Editing a nanobody against a Leptospira helix-turn-helix protein

This site on a DNA-binding helix-turn-helix protein from Leptospira mixes oily side chains with glutamates, lysines and an arginine, spread over helices and a C-terminal tail. The chemical problem is to cover that surface without stranding charges away from water. Every structure and outcome here is computed from modelled complexes, not measured.

Target: MDITALEKKLVHIIKEERIYLDEDIRLPDVSEELGISVHQLSFFLNNHLGMNFNNYINRFRVEEAKSMLINDPSRSVVSVGIAVGFNSNSSFYKAFLKETGMSPKQFRETQTKVIHFQSSPSPTTDVPSETKLSL

Starting nanobody: EVQLQESGGGLVQAGGSLRLSCAASGRIFSTYAMGWFRQAPGKEREFVAEISWFGLLTYYADSVKGRFTISRDNAKNTVYLQMNSLKPEDTAVYYCAAGDFLSDEYDYWGQGTQVTVSS

Here is the predicted structure of the unmutated complex.
Amino acid sequence: MDITALEKKLVHIIKEERIYLDEDIRLPDVSEELGISVHQLSFFLNNHLGMNFNNYINRFRVEEAKSMLINDPSRSVVSVGIAVGFNSNSSFYKAFLKETGMSPKQFRETQTKVIHFQSSPSPTTDVPSETKLSL
Amino acid sequence: EVQLQESGGGLVQAGGSLRLSCAASGRIFSTYAMGWFRQAPGKEREFVAEISWFGLLTYYADSVKGRFTISRDNAKNTVYLQMNSLKPEDTAVYYCAAGDFLSDEYDYWGQGTQVTVSS
């Protein structure tokens, strides 16, 4: 099994197909998509990423939820959890707290009140096309 | 959010080596690709290297291939750039950058660290 090719396929199905948004996604579904056995996928996740499938998927769900909470402030917290693939508010809040250390409501409030300090590119030139991700 | 801080820059003679580090606060794990860029005085910022979410895929600008190596330690939320066989043309401010899986661009940038290669 070519682990470099596996990472490339996994990145694609996460980034382009956004499989983490499917509330019913399970380890066998992903292994089928990747063209490998369930045992091979489980081994890869545990040995190369150090986490189980549910934690891996929930990490992406929470990262997208963080984006939704900030970019759409009128959208309810409950709606955000559903939109990013959680089956219940309880599972959403638990995962969000685990990943961020705070509730979704607290996160939105903290980000809304913070004076935004961004590390900025050098002021001498702008090269927007040079900032595009290769992967 | 995500904040990036570079270190390890300095003055080095041509042919020498430096190792840059980029410490990240927040969650820079399997959801972020990481990169290094550089900008010399009077020039546009240019791509140097990129490393995938899990560290298994790397890309390099042609000007640094074979001399520079990007790596990451996700447990430490740190990205490295090992720079060998340095040339005066490598003199620049080096920036660490991050892009998450939701974006096609690098959205987060460090403040930069100066690398000066004397002849």

Numbering runs sequentially along each chain, not by an antibody scheme. Residues belong to the binder unless marked as the target's. Each mutant is built on the best design so far, called the reference.

1. With I28Q, A33V, L56I and D100S, the predicted interaction benefits greatly. In CDR1, Q28 reaches target E63, whereas isoleucine had no steady partner, and the larger V33 settles against target L133 and L135. In CDR2, I56 keeps leucine's packing with target I3, E7 and F44 and adds target T4 and H48. Position 100 stays peripheral. Fuller packing probably helps, though no edit is isolated. All four carry forward.

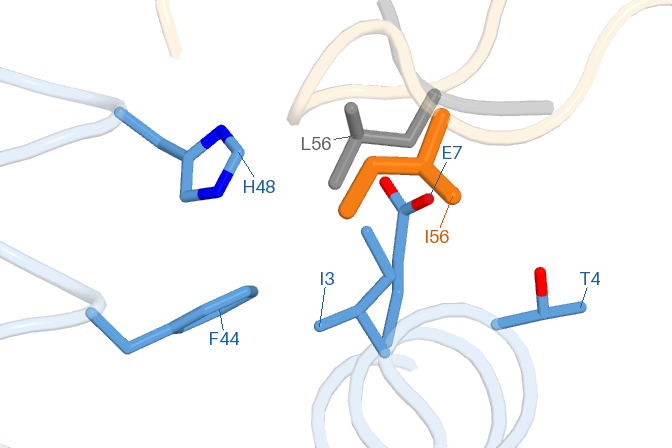
L56I beside target I3, T4, E7, F44 and H48, with the old side chain gray, the new one orange and target residues blue. In every panel, a dashed line is a polar contact in that particular model; the text follows the consensus of the predictions, so the two can differ.

2. S52G with Y106F is predicted to strengthen binding. Glycine gives up serine's hydrogen bond to target E7, and position 106 in CDR3 loses steady contact with target T131 and L133. However, the pose shifts: W53 gains a backbone hydrogen bond to target E7 and contact with target K15, while F54 reaches target V11. Better seating of CDR2 may outweigh the losses. This becomes the reference.

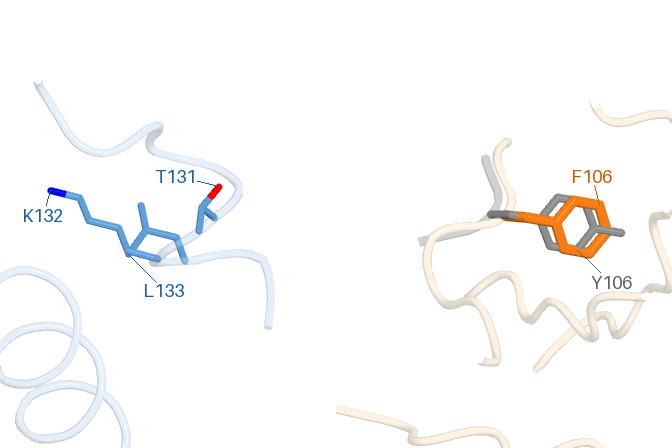
Y106F near target T131, K132 and L133.

3. F54E with D104S brings a large decrease in predicted binding. No reliable pose emerges. In the reference, F54 sits among target L10, V11, F44, L45, L49 and Y56, where burying a carboxylate would probably be costly. Serine also cannot keep D104's salt bridge to target K15.

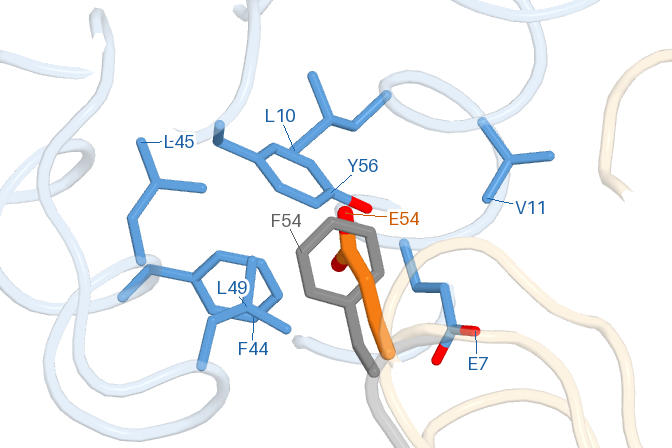
F54E laid onto the reference pose, among target L10, V11, F44, L45, L49 and Y56.

4. When you put in R27H and F54H, predicted affinity falls sharply. This mutant cannot be placed with confidence either. Histidine keeps a ring at 54 but may be too polar for that pocket. At 27 in CDR1, it is unlikely to replace arginine's salt bridge to target E99.

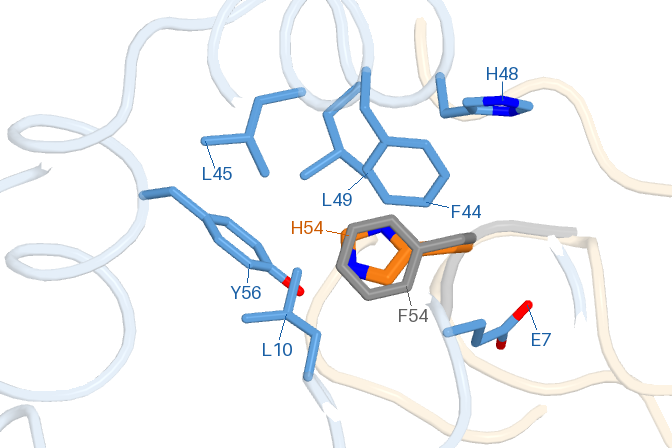
F54H laid onto the reference pose, near target L10, F44, H48 and Y56.

5. Against the reference, the S30T, I56L mutant's modelled hold is about the same. T30 turns serine's glancing contacts into packing with target L49 and a hydrogen bond to target R59. Meanwhile L56 loses target T4, W53 loses target K15 and F54 loses target V11. Gains and losses may cancel, and the reference stays.

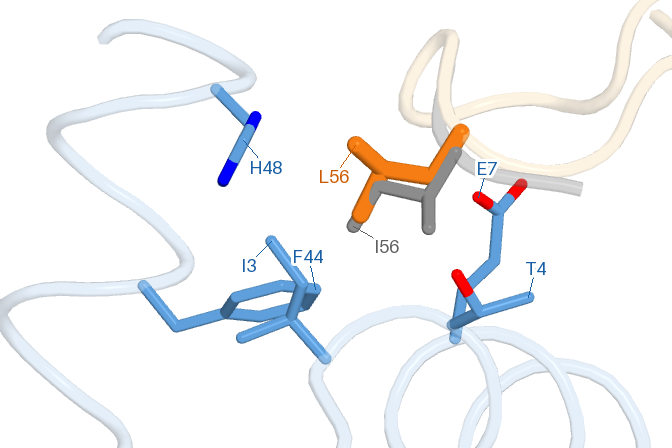
I56L beside target I3, T4, E7, F44 and H48.

6. With W53F, F54R, I56V and L57W, the predicted interaction suffers badly. There is no dependable pose. These edits rework the CDR2 tip, shrinking the ring that covers target V11, I14 and F60 and putting a charge at the pocket-filling position 54. Arginine is a plausible culprit, but the four effects cannot be separated.

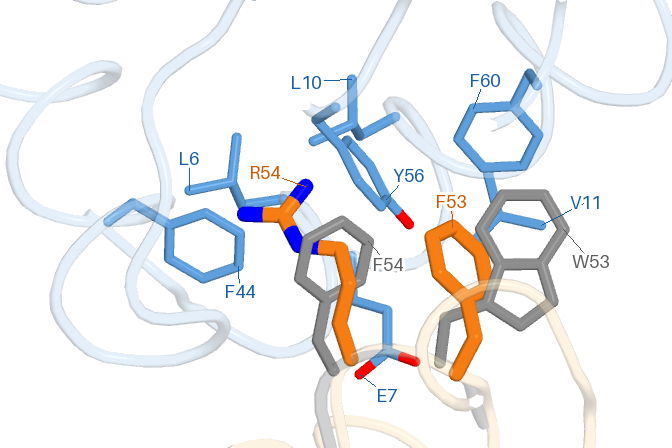
F54R and W53F laid onto the reference pose, near target L10, V11, F44, Y56 and F60.

7. R27K with F101L is predicted to weaken binding greatly. The pose is uncertain, leaving only the old contacts as a guide. F101 in CDR3 lies against target Y20, F60 and E63, a partly aromatic patch that may prefer a flat ring. Lysine keeps the charge at 27 but changes its reach and hydrogen-bond geometry.

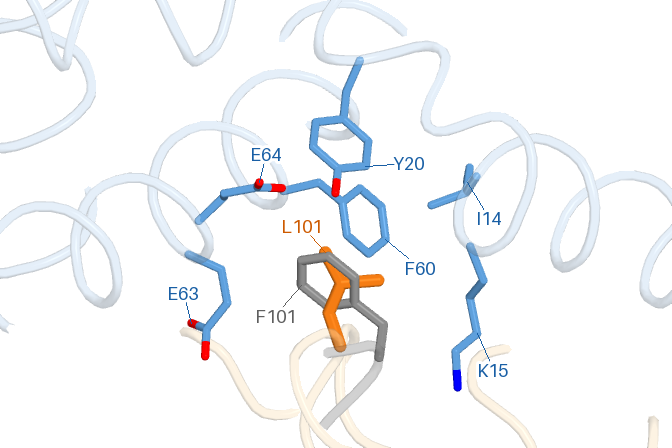
F101L near target Y20, F60 and E63.

8. W53M with I56V gives a decrease in predicted binding. Methionine retains target V11 and F60 but loses target I14 and K15, and the shorter valine no longer reaches target F44 and H48. As the pose shifts, F54 also loses target L45 and H48. The smaller side chains seem to underfill this surface.

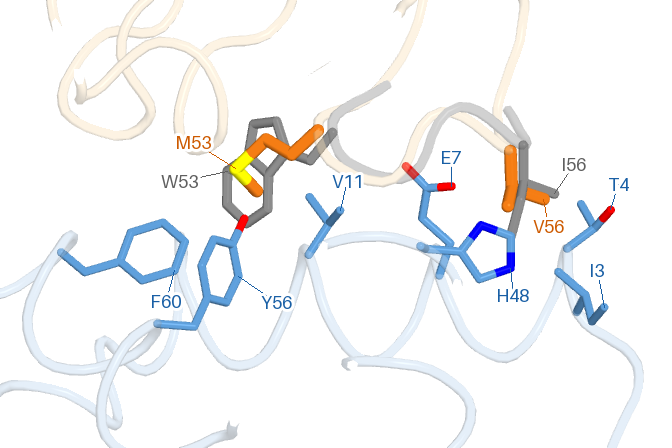
W53M and I56V near target I3, T4, V11, H48 and F60.

9. Put in I56T and L102F, and expected affinity falls. T56 makes new hydrogen bonds to target E7 and the backbone of target I3, but gives up packing with target T4, F44 and H48. F102 adds target E63 to its contact with target E64. The new contacts apparently do not repay the lost packing.

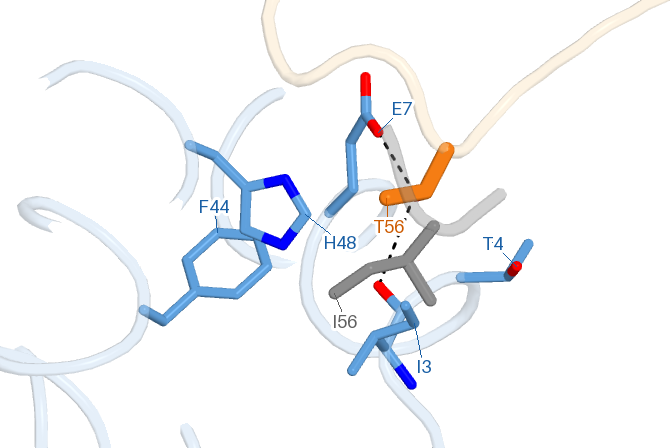
I56T beside target I3, T4, E7, F44 and H48.

10. The G52D, L57S mutant's modelled hold is far looser than the reference's. No convincing pose is found. Aspartate would put a negative charge near target E7, where glycine takes up almost no room, and serine would probably forfeit leucine's packing along target E7 and K8.

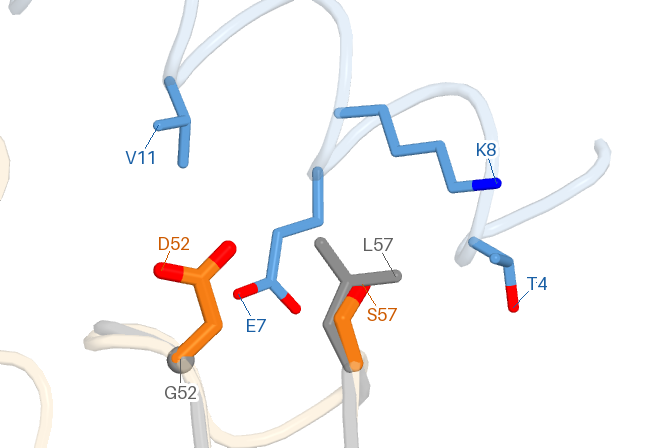
L57S and G52D laid onto the reference pose, near target T4, E7, K8 and V11.

11. With Q28T and T31D, the computed interaction suffers heavily. D31 turns threonine's packing with target R59 into a salt bridge, and position 28 moves from target E63 to that same arginine. But the pose shifts, separating W53 from target K15 and F54 from target V11 and L45. An attractive charge pair may come at the expense of fit elsewhere.

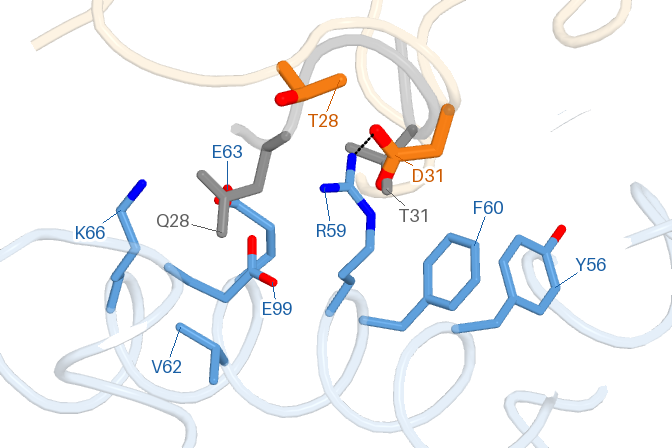
T31D and Q28T near target R59, F60 and E63.

12. Y32N, W53I, L57F and L102Q together are predicted to weaken binding severely. No trustworthy pose results. Isoleucine probably cannot span the target surface that tryptophan covers, from V11 to F60. Still, the changes at 57 beside target E7 and K8, at 102 beside target E64, and at the peripheral 32 could all contribute.

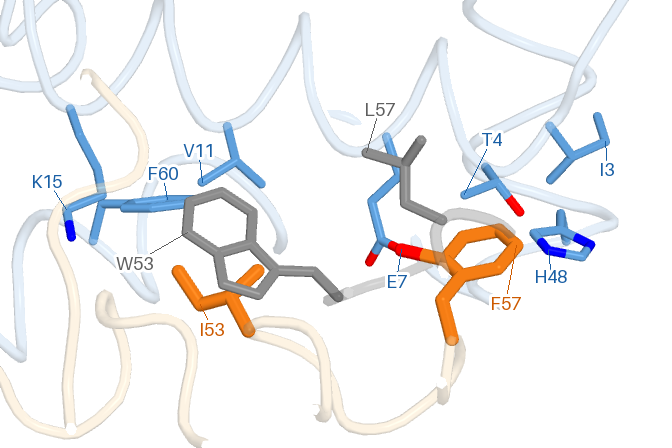
W53I and L57F near target E7, V11, K15 and F60.

13. For Q28T with I56G, predicted binding shows a large decrease. T28 gains a hydrogen bond to target E63. G56 makes backbone hydrogen bonds to target T4 and E7 but has no side chain to cover target I3, F44 and H48, and the pose shifts. Lost packing and a floppier loop are plausible causes, though Q28T also appears in mutant 11 and may share the blame.

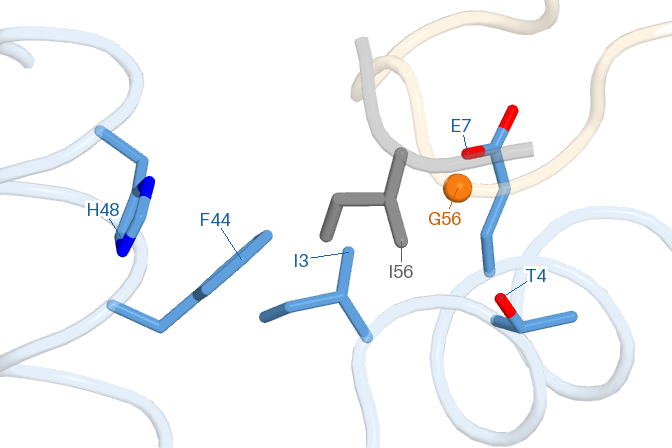
I56G beside target I3, T4, E7, F44 and H48.

14. When you introduce F54V and F101I, predicted affinity drops steeply. In a shifted pose, V54 still touches target E7, F44 and H48 but misses target L10, V11, L45, L49 and Y56. I101 keeps target F60 while trading target Y20 and E63 for target V11 and K15. Both replacements are hydrophobic, which suggests that size and shape matter too.

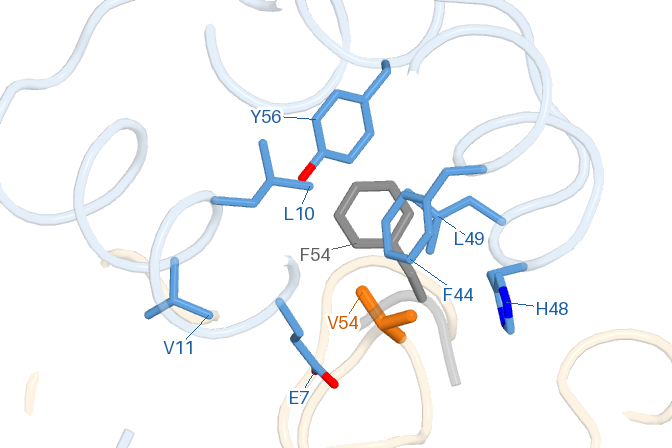
F54V among target L10, V11, F44, H48, L49 and Y56.

15. Judged against the reference, the R27N, D104A mutant's modelled hold is firmer. Both salt bridges, to target E99 and K15, disappear. Neutral N27 hydrogen-bonds to the backbone of target K98 and E99 without placing a positive charge beside target R59 and K98. A104 pairs backbone to backbone with target L133, and in the shifted pose V33 regains that residue. Less repulsion and a better-seated tail may explain the gain. Both edits carry forward.

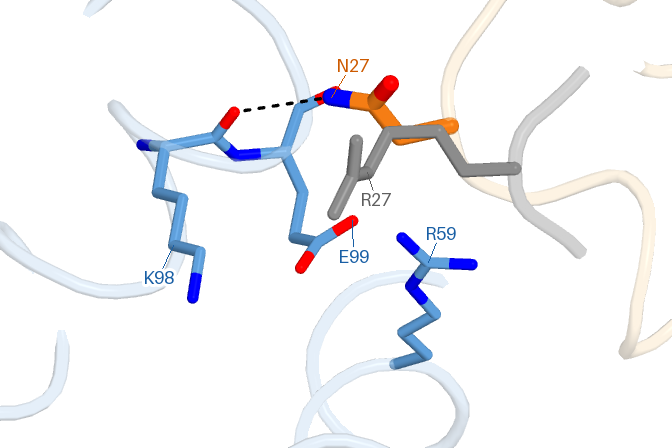
R27N near target R59, K98 and E99.

16. With N27R and F106L, the predicted interaction suffers. Arginine brings positive charge back beside target R59 and loses the hydrogen bonds to the backbone of target K98 and E99. In the current reference, F106 lies along target T131, K132 and L133, with a backbone hydrogen bond to the first. Leucine keeps only target L133. Either edit could be responsible.

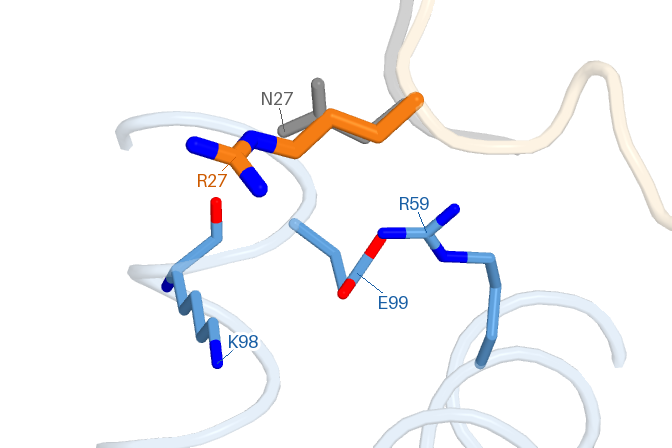
N27R near target R59, K98 and E99.

17. E50S with Y59H is predicted to weaken binding greatly. E50 in CDR2 rests against the tail and hydrogen-bonds to the backbone of target S134 and L135, whereas the short serine makes no lasting contact. Y59 covers those same two residues, but histidine only grazes target S134. Losing this grip on the tail is the likely cause.

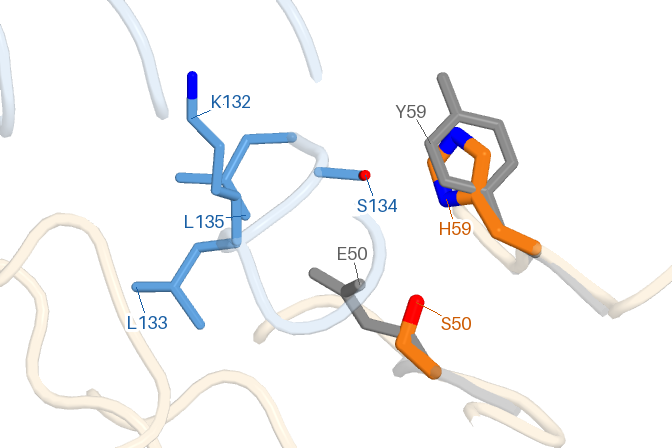
E50S and Y59H near target K132, L133, S134 and L135.

The best design overall is mutant 15, which carries R27N, I28Q, A33V, S52G, L56I, D100S, D104A and Y106F. It is predicted to bind far better than the start, with a confidently modelled interface.

Final sequence: EVQLQESGGGLVQAGGSLRLSCAASGNQFSTYVMGWFRQAPGKEREFVAEIGWFGILTYYADSVKGRFTISRDNAKNTVYLQMNSLKPEDTAVYYCAAGSFLSAEFDYWGQGTQVTVSS

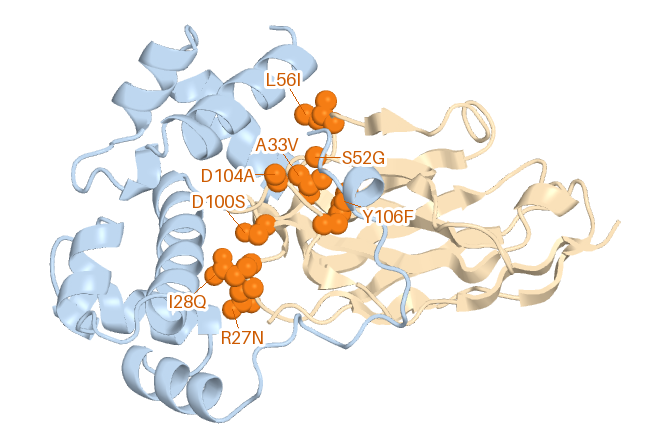
The final complex, with the target pale blue, the binder pale orange and side chains that differ from the start as orange spheres.

So what does this target want? The predictions favor a bulky hydrophobic CDR2 tip: F54 in the pocket around target L10, F44 and Y56, W53 across target V11, I14 and F60, and isoleucine or leucine at 56. Glycine at 52 and leucine at 57 accompany backbone hydrogen bonds from this loop to target E7. In CDR3 they favor an aromatic F101 against target Y20 and F60, and in CDR1 neutral polar residues such as N27, Q28 and T31. The target's tail is held by hydrogen bonds from E50 and the backbone at 104 and 106, with packing from V33, Y59 and F106.

Since every mutant combines edits, these preferences are inferences. The predictions argue against charged, polar or small residues at 54, trimming 53, 56 or 101, shortening 50 and 59 together, and adding salt bridges or hydrogen bonds at the cost of hydrophobic packing.